Side-chain substitutions in a minibinder against a HigB toxin

A tyrosine on one strand of the target, a bacterial HigB family toxin from a type II toxin-antitoxin system, offers a binder both an aromatic face and a hydroxyl group. Around it lie other hydrophobic side chains and several arginines and lysines. All structures and binding effects described here are computed, and none has been measured.

Target sequence: MRVISKKPLREYWGKRPDTKSALEHWWKVTRKARWRNFADVRQSFGSADQRFGWTIFNIGGNKCRLVAKIDHLRGRVYVHRVMTHGEYDRGDWLRE

Starting binder, 68 residues: QKKHFSKELEKKYKKRTFDEAFDEIMREIDRLLKKGGKEDEEDDEFYDKLWDIVQRIFKKAQKKILSQ

In silico complex, binder last:
Amino acid sequence: MRVISKKPLREYWGKRPDTKSALEHWWKVTRKARWRNFADVRQSFGSADQRFGWTIFNIGGNKCRLVAKIDHLRGRVYVHRVMTHGEYDRGDWLRE
Amino acid sequence: QKKHFSKELEKKYKKRTFDEAFDEIMREIDRLLKKGGKEDEEDDEFYDKLWDIVQRIFKKAQKKILSQ
């Protein structure tokens, strides 16, 4: 999959350095993957979920949540936002 | 408890409205990638700029939805 982009990952782990390894692992796995559908996504990341048309990844157990849109046809992943578990559960990212 | 909050948001943001905004974003990405011709290259600067454009478009669509 082509990831658009590594920028939100770098910005997040710049603030939360303990998340870097887990986010780089997600990026590495995703870059090598060919996800034709959501079942393929869950084969790579078993805790992945879908909400409001977004795909939600649980990174590093509970270190952060990565919110993305996936274009399966074109093989692209748009990284919308990386946030804490608490920020995700509050839902402010849906309003901002 | 999270399901109560999420269901209220799902009602407020109709799936078709989000899909329309996302479709617009996907069309713009396609246009930029065809114009740039860099789909398979390792170009962090290009993809970071693309991300900035997509975020700006999405935030405009989100504000429009919330103001209705």

The tyrosine is target Y78. The binder has three helices, and the third lays W51, V54 and Q55 against it. Substitutions always refer to the binder. Each design is built on and compared with the working design, the best so far, which changes only when a replacement is stated.

D44E ranks about the same as the starting binder. The aspartate in helix 3 only grazes target R10, whereas the longer glutamate forms a salt bridge with it. Binder E42 loses its bridge to target R31, so one ion pair may simply offset the other.

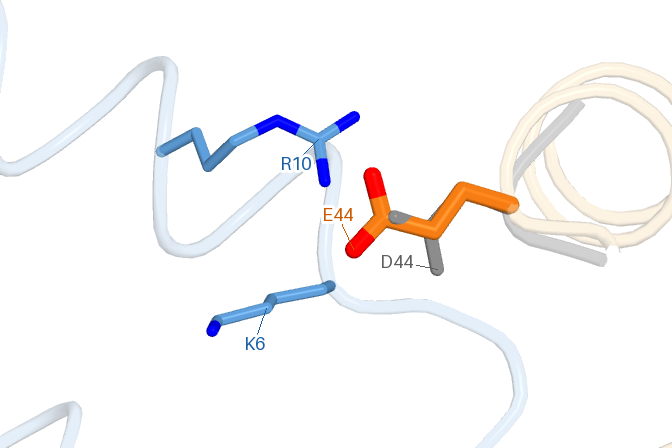
D44E beside target K6 and R10, with the old side chain in gray, the new one in orange and target residues in blue. Throughout, dashed lines are the polar contacts of just the one model drawn; the description keeps to bonds found in a majority of the models.

H4K/E41S/W51H leaves predicted affinity essentially unchanged. In helix 3, histidine keeps the tryptophan's packing on target I4, P8 and Y78 and its hydrogen bond to the V79 backbone, but gives up S5 and K7. Binder S41, in the loop, gains a backbone hydrogen bond to target R2, while position 4 has no steady contact either way. Added helix 1 packing may balance the bonds that binder Q55 loses.

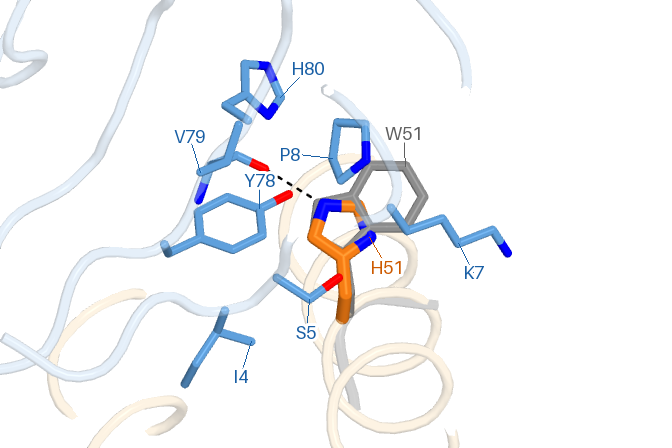
W51H with target I4, S5, K7, P8, Y78, V79 and H80.

E10Q/E42A/D48S comes out behind in the prediction, and the pose shifts. Binder D48 in helix 3 hydrogen-bonds to target S5, packs on K7 and pairs with R10, whereas the short, neutral serine only brushes target I4 and S5. Position 10 loses its packing on target F52, and position 42 trades its bridge to target R31 for a backbone bond to R2. Removing three acids opposite a basic surface is a plausible cause.

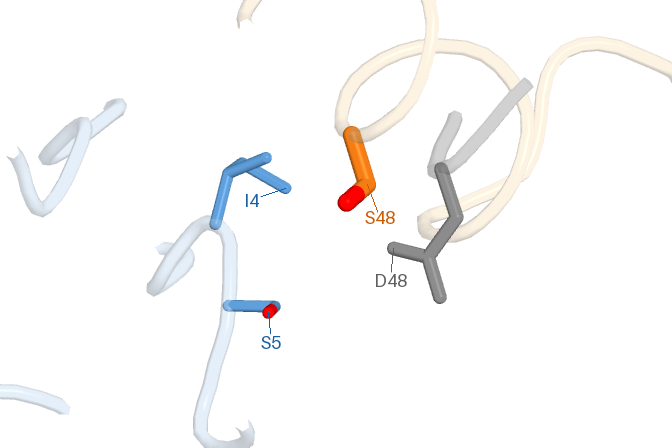
D48S near target I4 and S5, with the old binder laid onto the new pose.

With S6E/D30N/Q55P, the binder is less likely to bind, by the model, and again moves. In helix 2, asparagine replaces salt bridges to target R74 and R76 with a hydrogen bond to R76. Proline forfeits the glutamine's bonds to target Y78 and H80 and may distort helix 3. Position 6 stays out of contact, but the separate effects are unresolved.

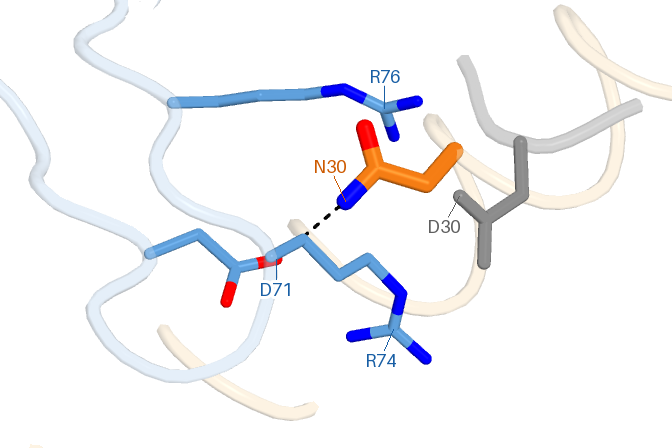
D30N with target D71, R74 and R76.

E41F makes no clear difference to the ranking. The loop glutamate lies at the edge of target R2, and the phenylalanine finds no lasting partner, so its ring adds nothing evident to the interface.

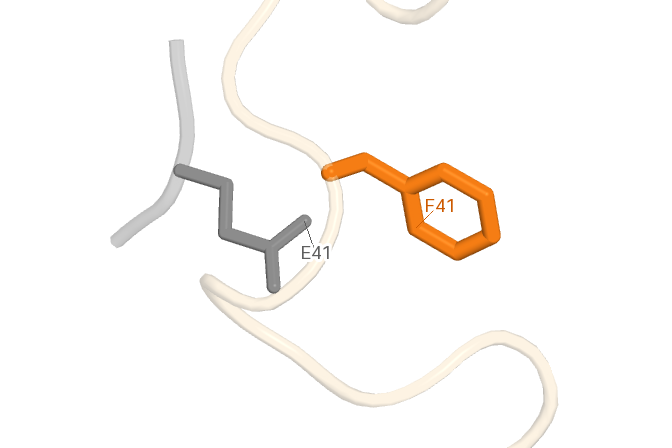
E41F, with the old binder laid onto the new pose and no target residue near enough to draw.

F58M ranks better and becomes the working design. The phenylalanine in helix 3 packs on target W54 and H80, while methionine rests on target K69 and Y78. A flexible, nonpolar chain probably fits between the lysine's stem and the tyrosine ring better than a rigid ring can. The gain comes even though binder Q55 loses hydrogen bonds to target Y78 and the H80 backbone.

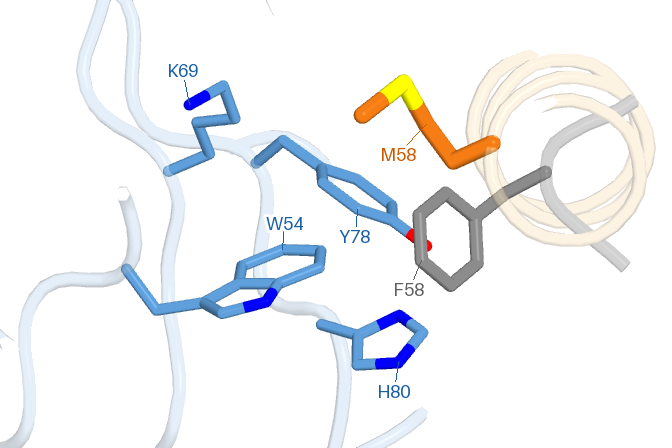
F58M among target W54, K69, Y78 and H80.

Predicted affinity falls with I29A. In the working design this helix 2 isoleucine packs on target R76, which alanine does not reach. Binder M58 also loses target K69, suggesting that bulk at position 29 supports packing further along the interface.

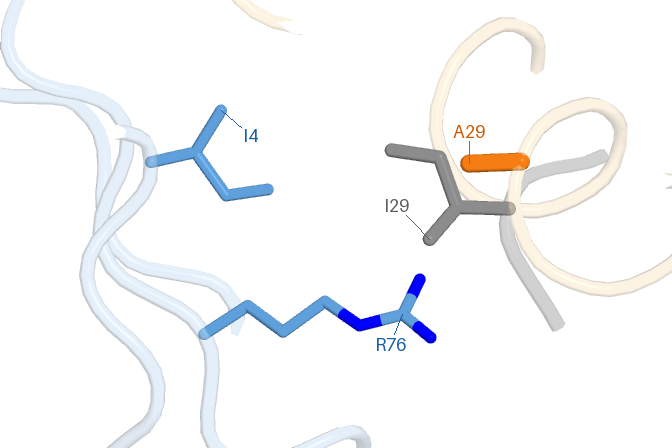
I29A with target I4 and R76.

Y13L is level with the working design by the score. The helix 1 tyrosine packs on target F52, W54 and L94 and hydrogen-bonds to the L94 backbone, and leucine retains none of this. Binder M58 and Q62 pick up target W54, which may compensate.

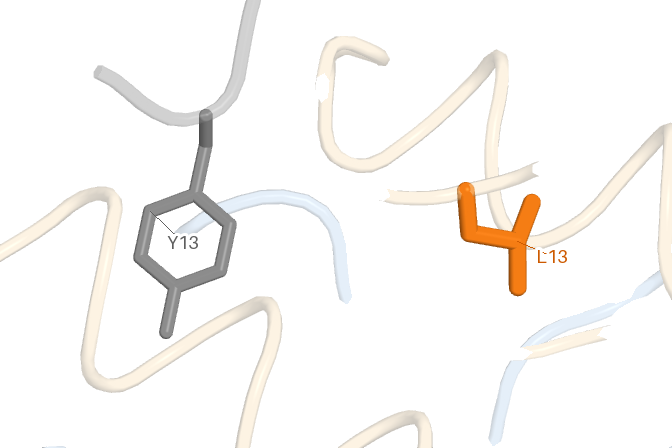
Y13L, with the old binder laid onto the new pose and no target residue within drawing range.

L9V is inferior by the score. Leucine in helix 1 packs on target L94, whereas valine makes only a glancing contact with target F52. The shorter side chain probably fills this hydrophobic patch less well, and valine is also less suited to a helix.

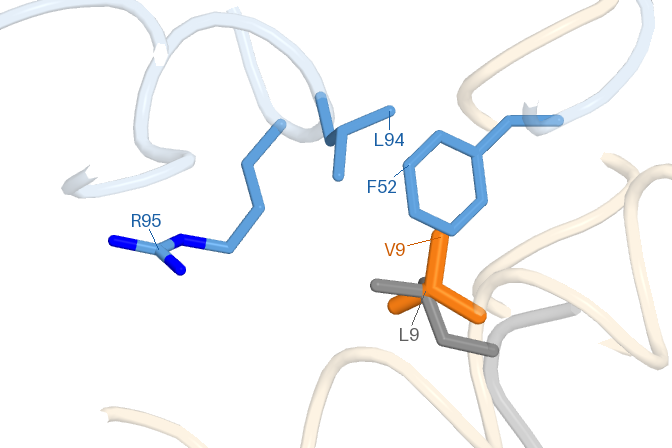
L9V with target F52, L94 and R95.

Y47Q ranks far worse, with a shifted pose. The helix 3 tyrosine both packs on target R2 and hydrogen-bonds to it, a common pairing of an aromatic ring with arginine. Glutamine instead engages target S5, K6 and W27, while binder D48 and W51 lose their bonds to target S5 and the V79 backbone. The tyrosine therefore seems to keep helix 3 in register.

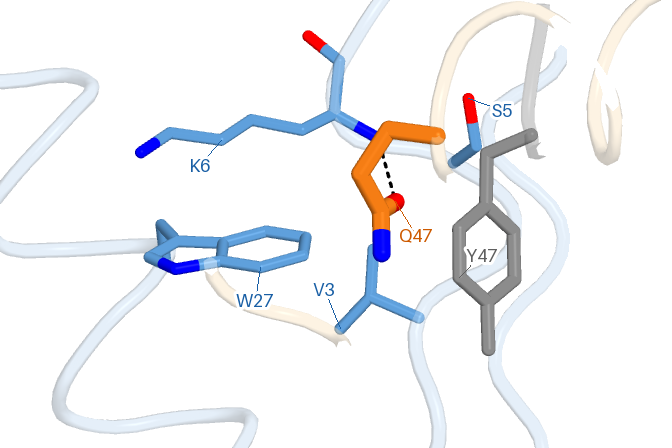
Y47Q near target V3, S5, K6 and W27, with the old binder laid onto the new pose.

Y13F/D30R/L66I lowers predicted affinity. Phenylalanine keeps none of the tyrosine's contacts, and isoleucine at the end of helix 3 loosens the packing on target R95. Arginine at position 30 abolishes the salt bridges to target R74 and R76 and brings a like charge to that region. Because Y13L sheds the same tyrosine contacts without penalty, the charge reversal is a likelier cause, though it is not isolated.

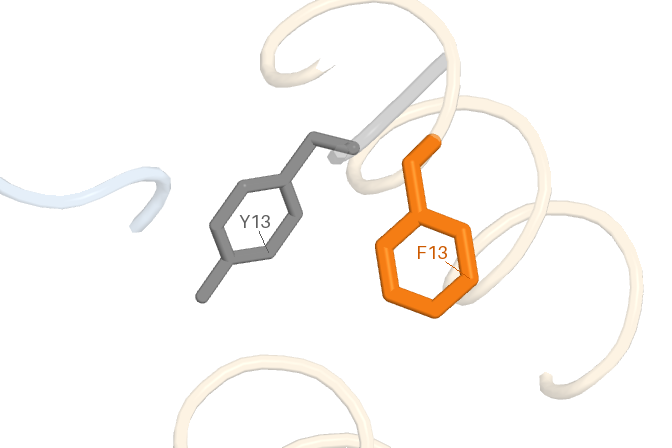
Y13F, with the old binder laid onto the new pose and no target residue close enough to show.

F5L/Y13V/E39D comes out behind in the prediction. Helix 1 loses a faint contact between position 5 and target G91, along with all the contacts of position 13, and binder Q62 loses its bond to the target W93 backbone. Binder D39 in the loop gains a salt bridge to target R2, apparently too little to offset these changes.

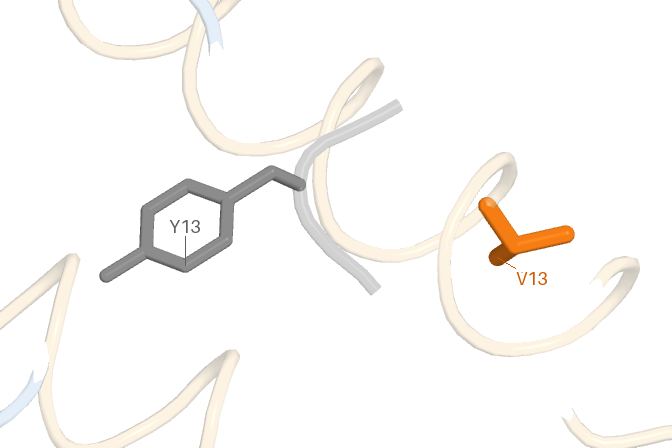
Y13V, with the old binder laid onto the new pose and no target residue near enough to appear.

Predicted affinity drops sharply with R27K/E41I/E42A. In helix 2, lysine eases a close approach of like charges with target R74, and neither loop glutamate has a firm contact to lose. Binder M58 leaves target K69, but the contacts do not explain so large a fall. Weaker long-range attraction after the removal of two acids is one possibility.

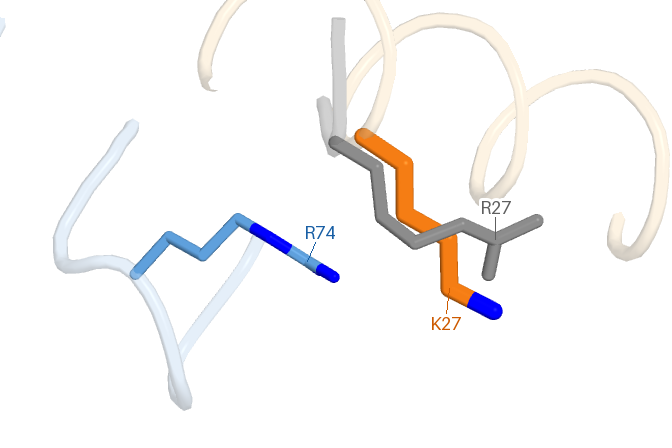
R27K beside target R74.

D40G/D44E/W51Q ties, roughly, with the working design. Glycine gives up a marginal loop contact with target R2, and glutamate bridges to target R10. Glutamine at position 51 loses target I4 and K7 but still packs on S5, P8 and Y78 and bonds to the V79 backbone. Tryptophan, histidine and glutamine each carry a side-chain NH, which may be why all three keep that bond.

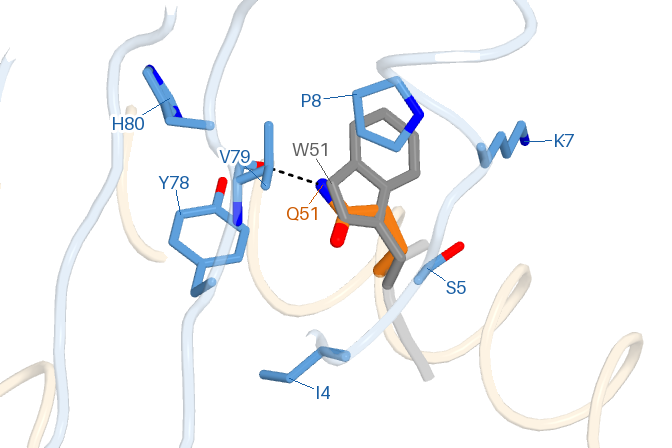
W51Q with target I4, S5, K7, P8, Y78, V79 and H80.

D48Q makes the binder much less likely to bind, by the model, which can no longer place it reliably. The aspartate ties together target S5, K7 and R10. Glutamine is longer and uncharged, so a compact carboxylate appears important here, although the uncertain pose prevents a closer comparison.

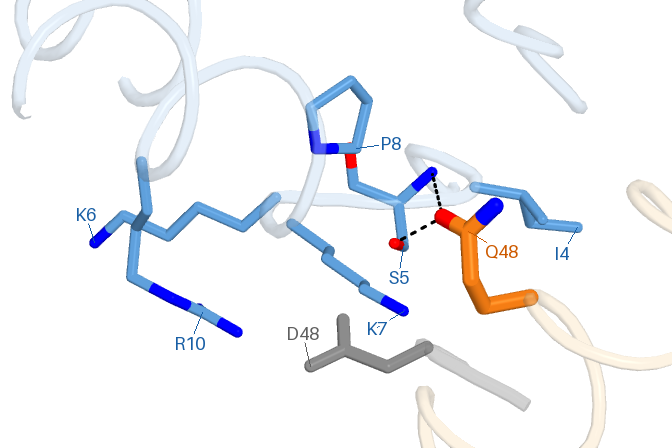
D48Q with target I4, S5, K6, K7, P8 and R10.

F22Y/L33G/M58E is far inferior by the score. In helix 2, tyrosine keeps the phenylalanine's packing on target K69 and Y78 but loses I70 and D71, and glycine removes a light contact with target R76. Glutamate at position 58 exchanges nonpolar packing on target K69 and Y78 for hydrogen bonds to Y78 and H80 and packing on H80. Burying a charge and weakening a helix with glycine could both contribute.

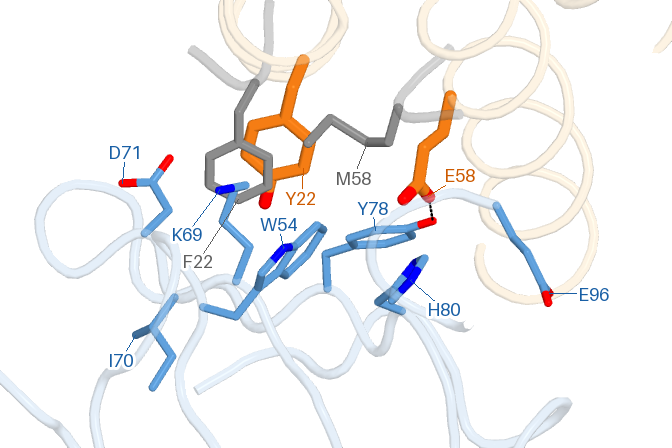
F22Y and M58E among target W54, K69, I70, D71, Y78, H80 and E96.

L33I/D40G/K59S comes out far ahead in the prediction and replaces the working design. The direct changes are small: isoleucine lightly touches target R2 and I4 as well as R76, glycine still skims R2, and serine drops a weak contact with target H80. Nearby, binder K38 gains a backbone bond to target R2 and binder E39 a salt bridge to target R76. Glycine may let the loop settle against these arginines, but D40G also appears in a design that shows no gain, so the credit belongs to the combination.

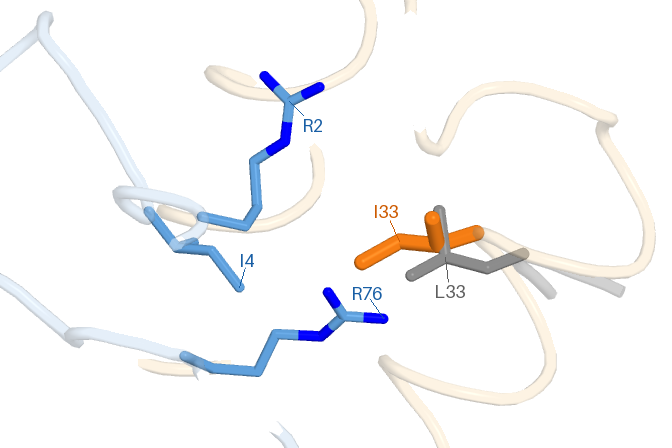
L33I with target R2, I4 and R76.

D30S/D48N/M58G ranks far worse and yields no dependable pose. It removes the acids that pair with target R76 and R10, together with the methionine that packs on target K69 and Y78. Asparagine nearly matches aspartate in shape, so the result is consistent with a need for charge at position 48, though the other two substitutions could also account for it.

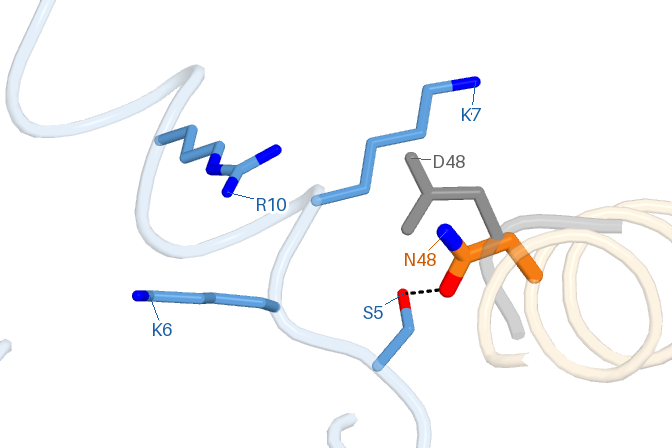
D48N with target S5, K6, K7 and R10.

D44E, made on the current working design, produces a large fall in predicted affinity. Here the aspartate already bridges to target R10, and glutamate merely preserves that bridge. The contacts do not explain the fall, and the neutral result on the starting binder shows that a substitution's effect can depend on its background.

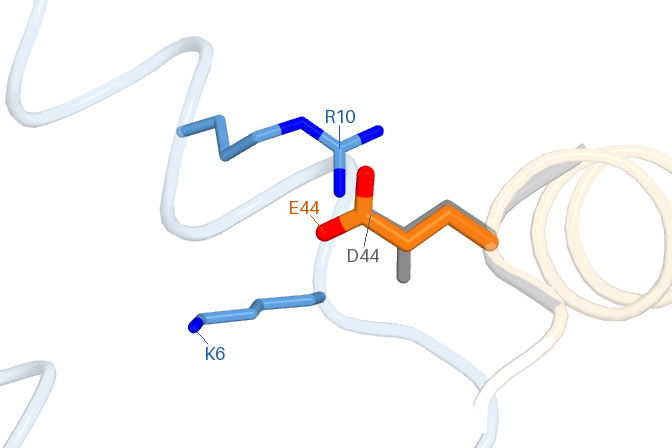
D44E on the current working design, beside target K6 and R10.

The best design overall carries L33I/D40G/K59S together with F58M. It ranks far better than the starting binder, and its predicted interface is confident.

Final sequence: QKKHFSKELEKKYKKRTFDEAFDEIMREIDRLIKKGGKEGEEDDEFYDKLWDIVQRIMSKAQKKILSQ

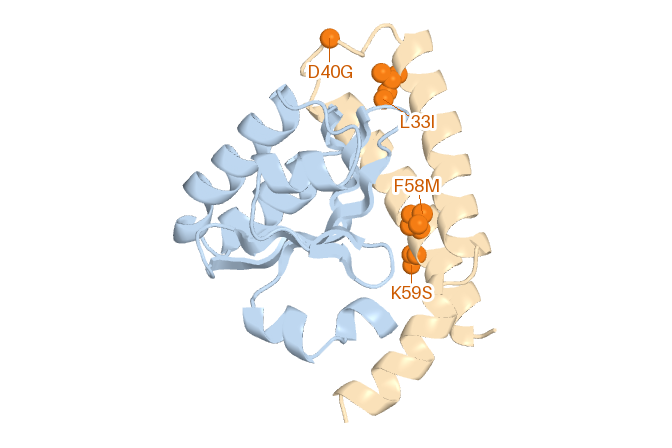
The whole final complex, with the target in pale blue, the binder in pale orange and side chains that differ from the start as orange spheres.

For this target, the predictions favor a nonpolar center bordered by acids. The clearest preferences are in helix 3: aspartate at binder position 48 against target S5, K7 and R10, tyrosine at 47 against target R2, and methionine at 58 against target K69 and Y78. Binder L9 and I29 are better left at full size, and F22 adds packing on target K69 and Y78. Aspartate is preferred at binder position 44, facing target R10, and, on evidence from combined substitutions only, at 30, facing target R76. An acidic loop near target R2 and R76 is also favored, with I33, G40 and S59 supported as a set.

There is more latitude at binder position 13, which accepts leucine, and at 51, where histidine and glutamine keep the bond to the target V79 backbone in combined designs. The predictions argue against removing or reversing the acids that face target arginines, and against the combinations that put proline or glycine within a helix or a charge at position 58. An added salt bridge or hydrogen bond does not by itself ensure higher predicted affinity.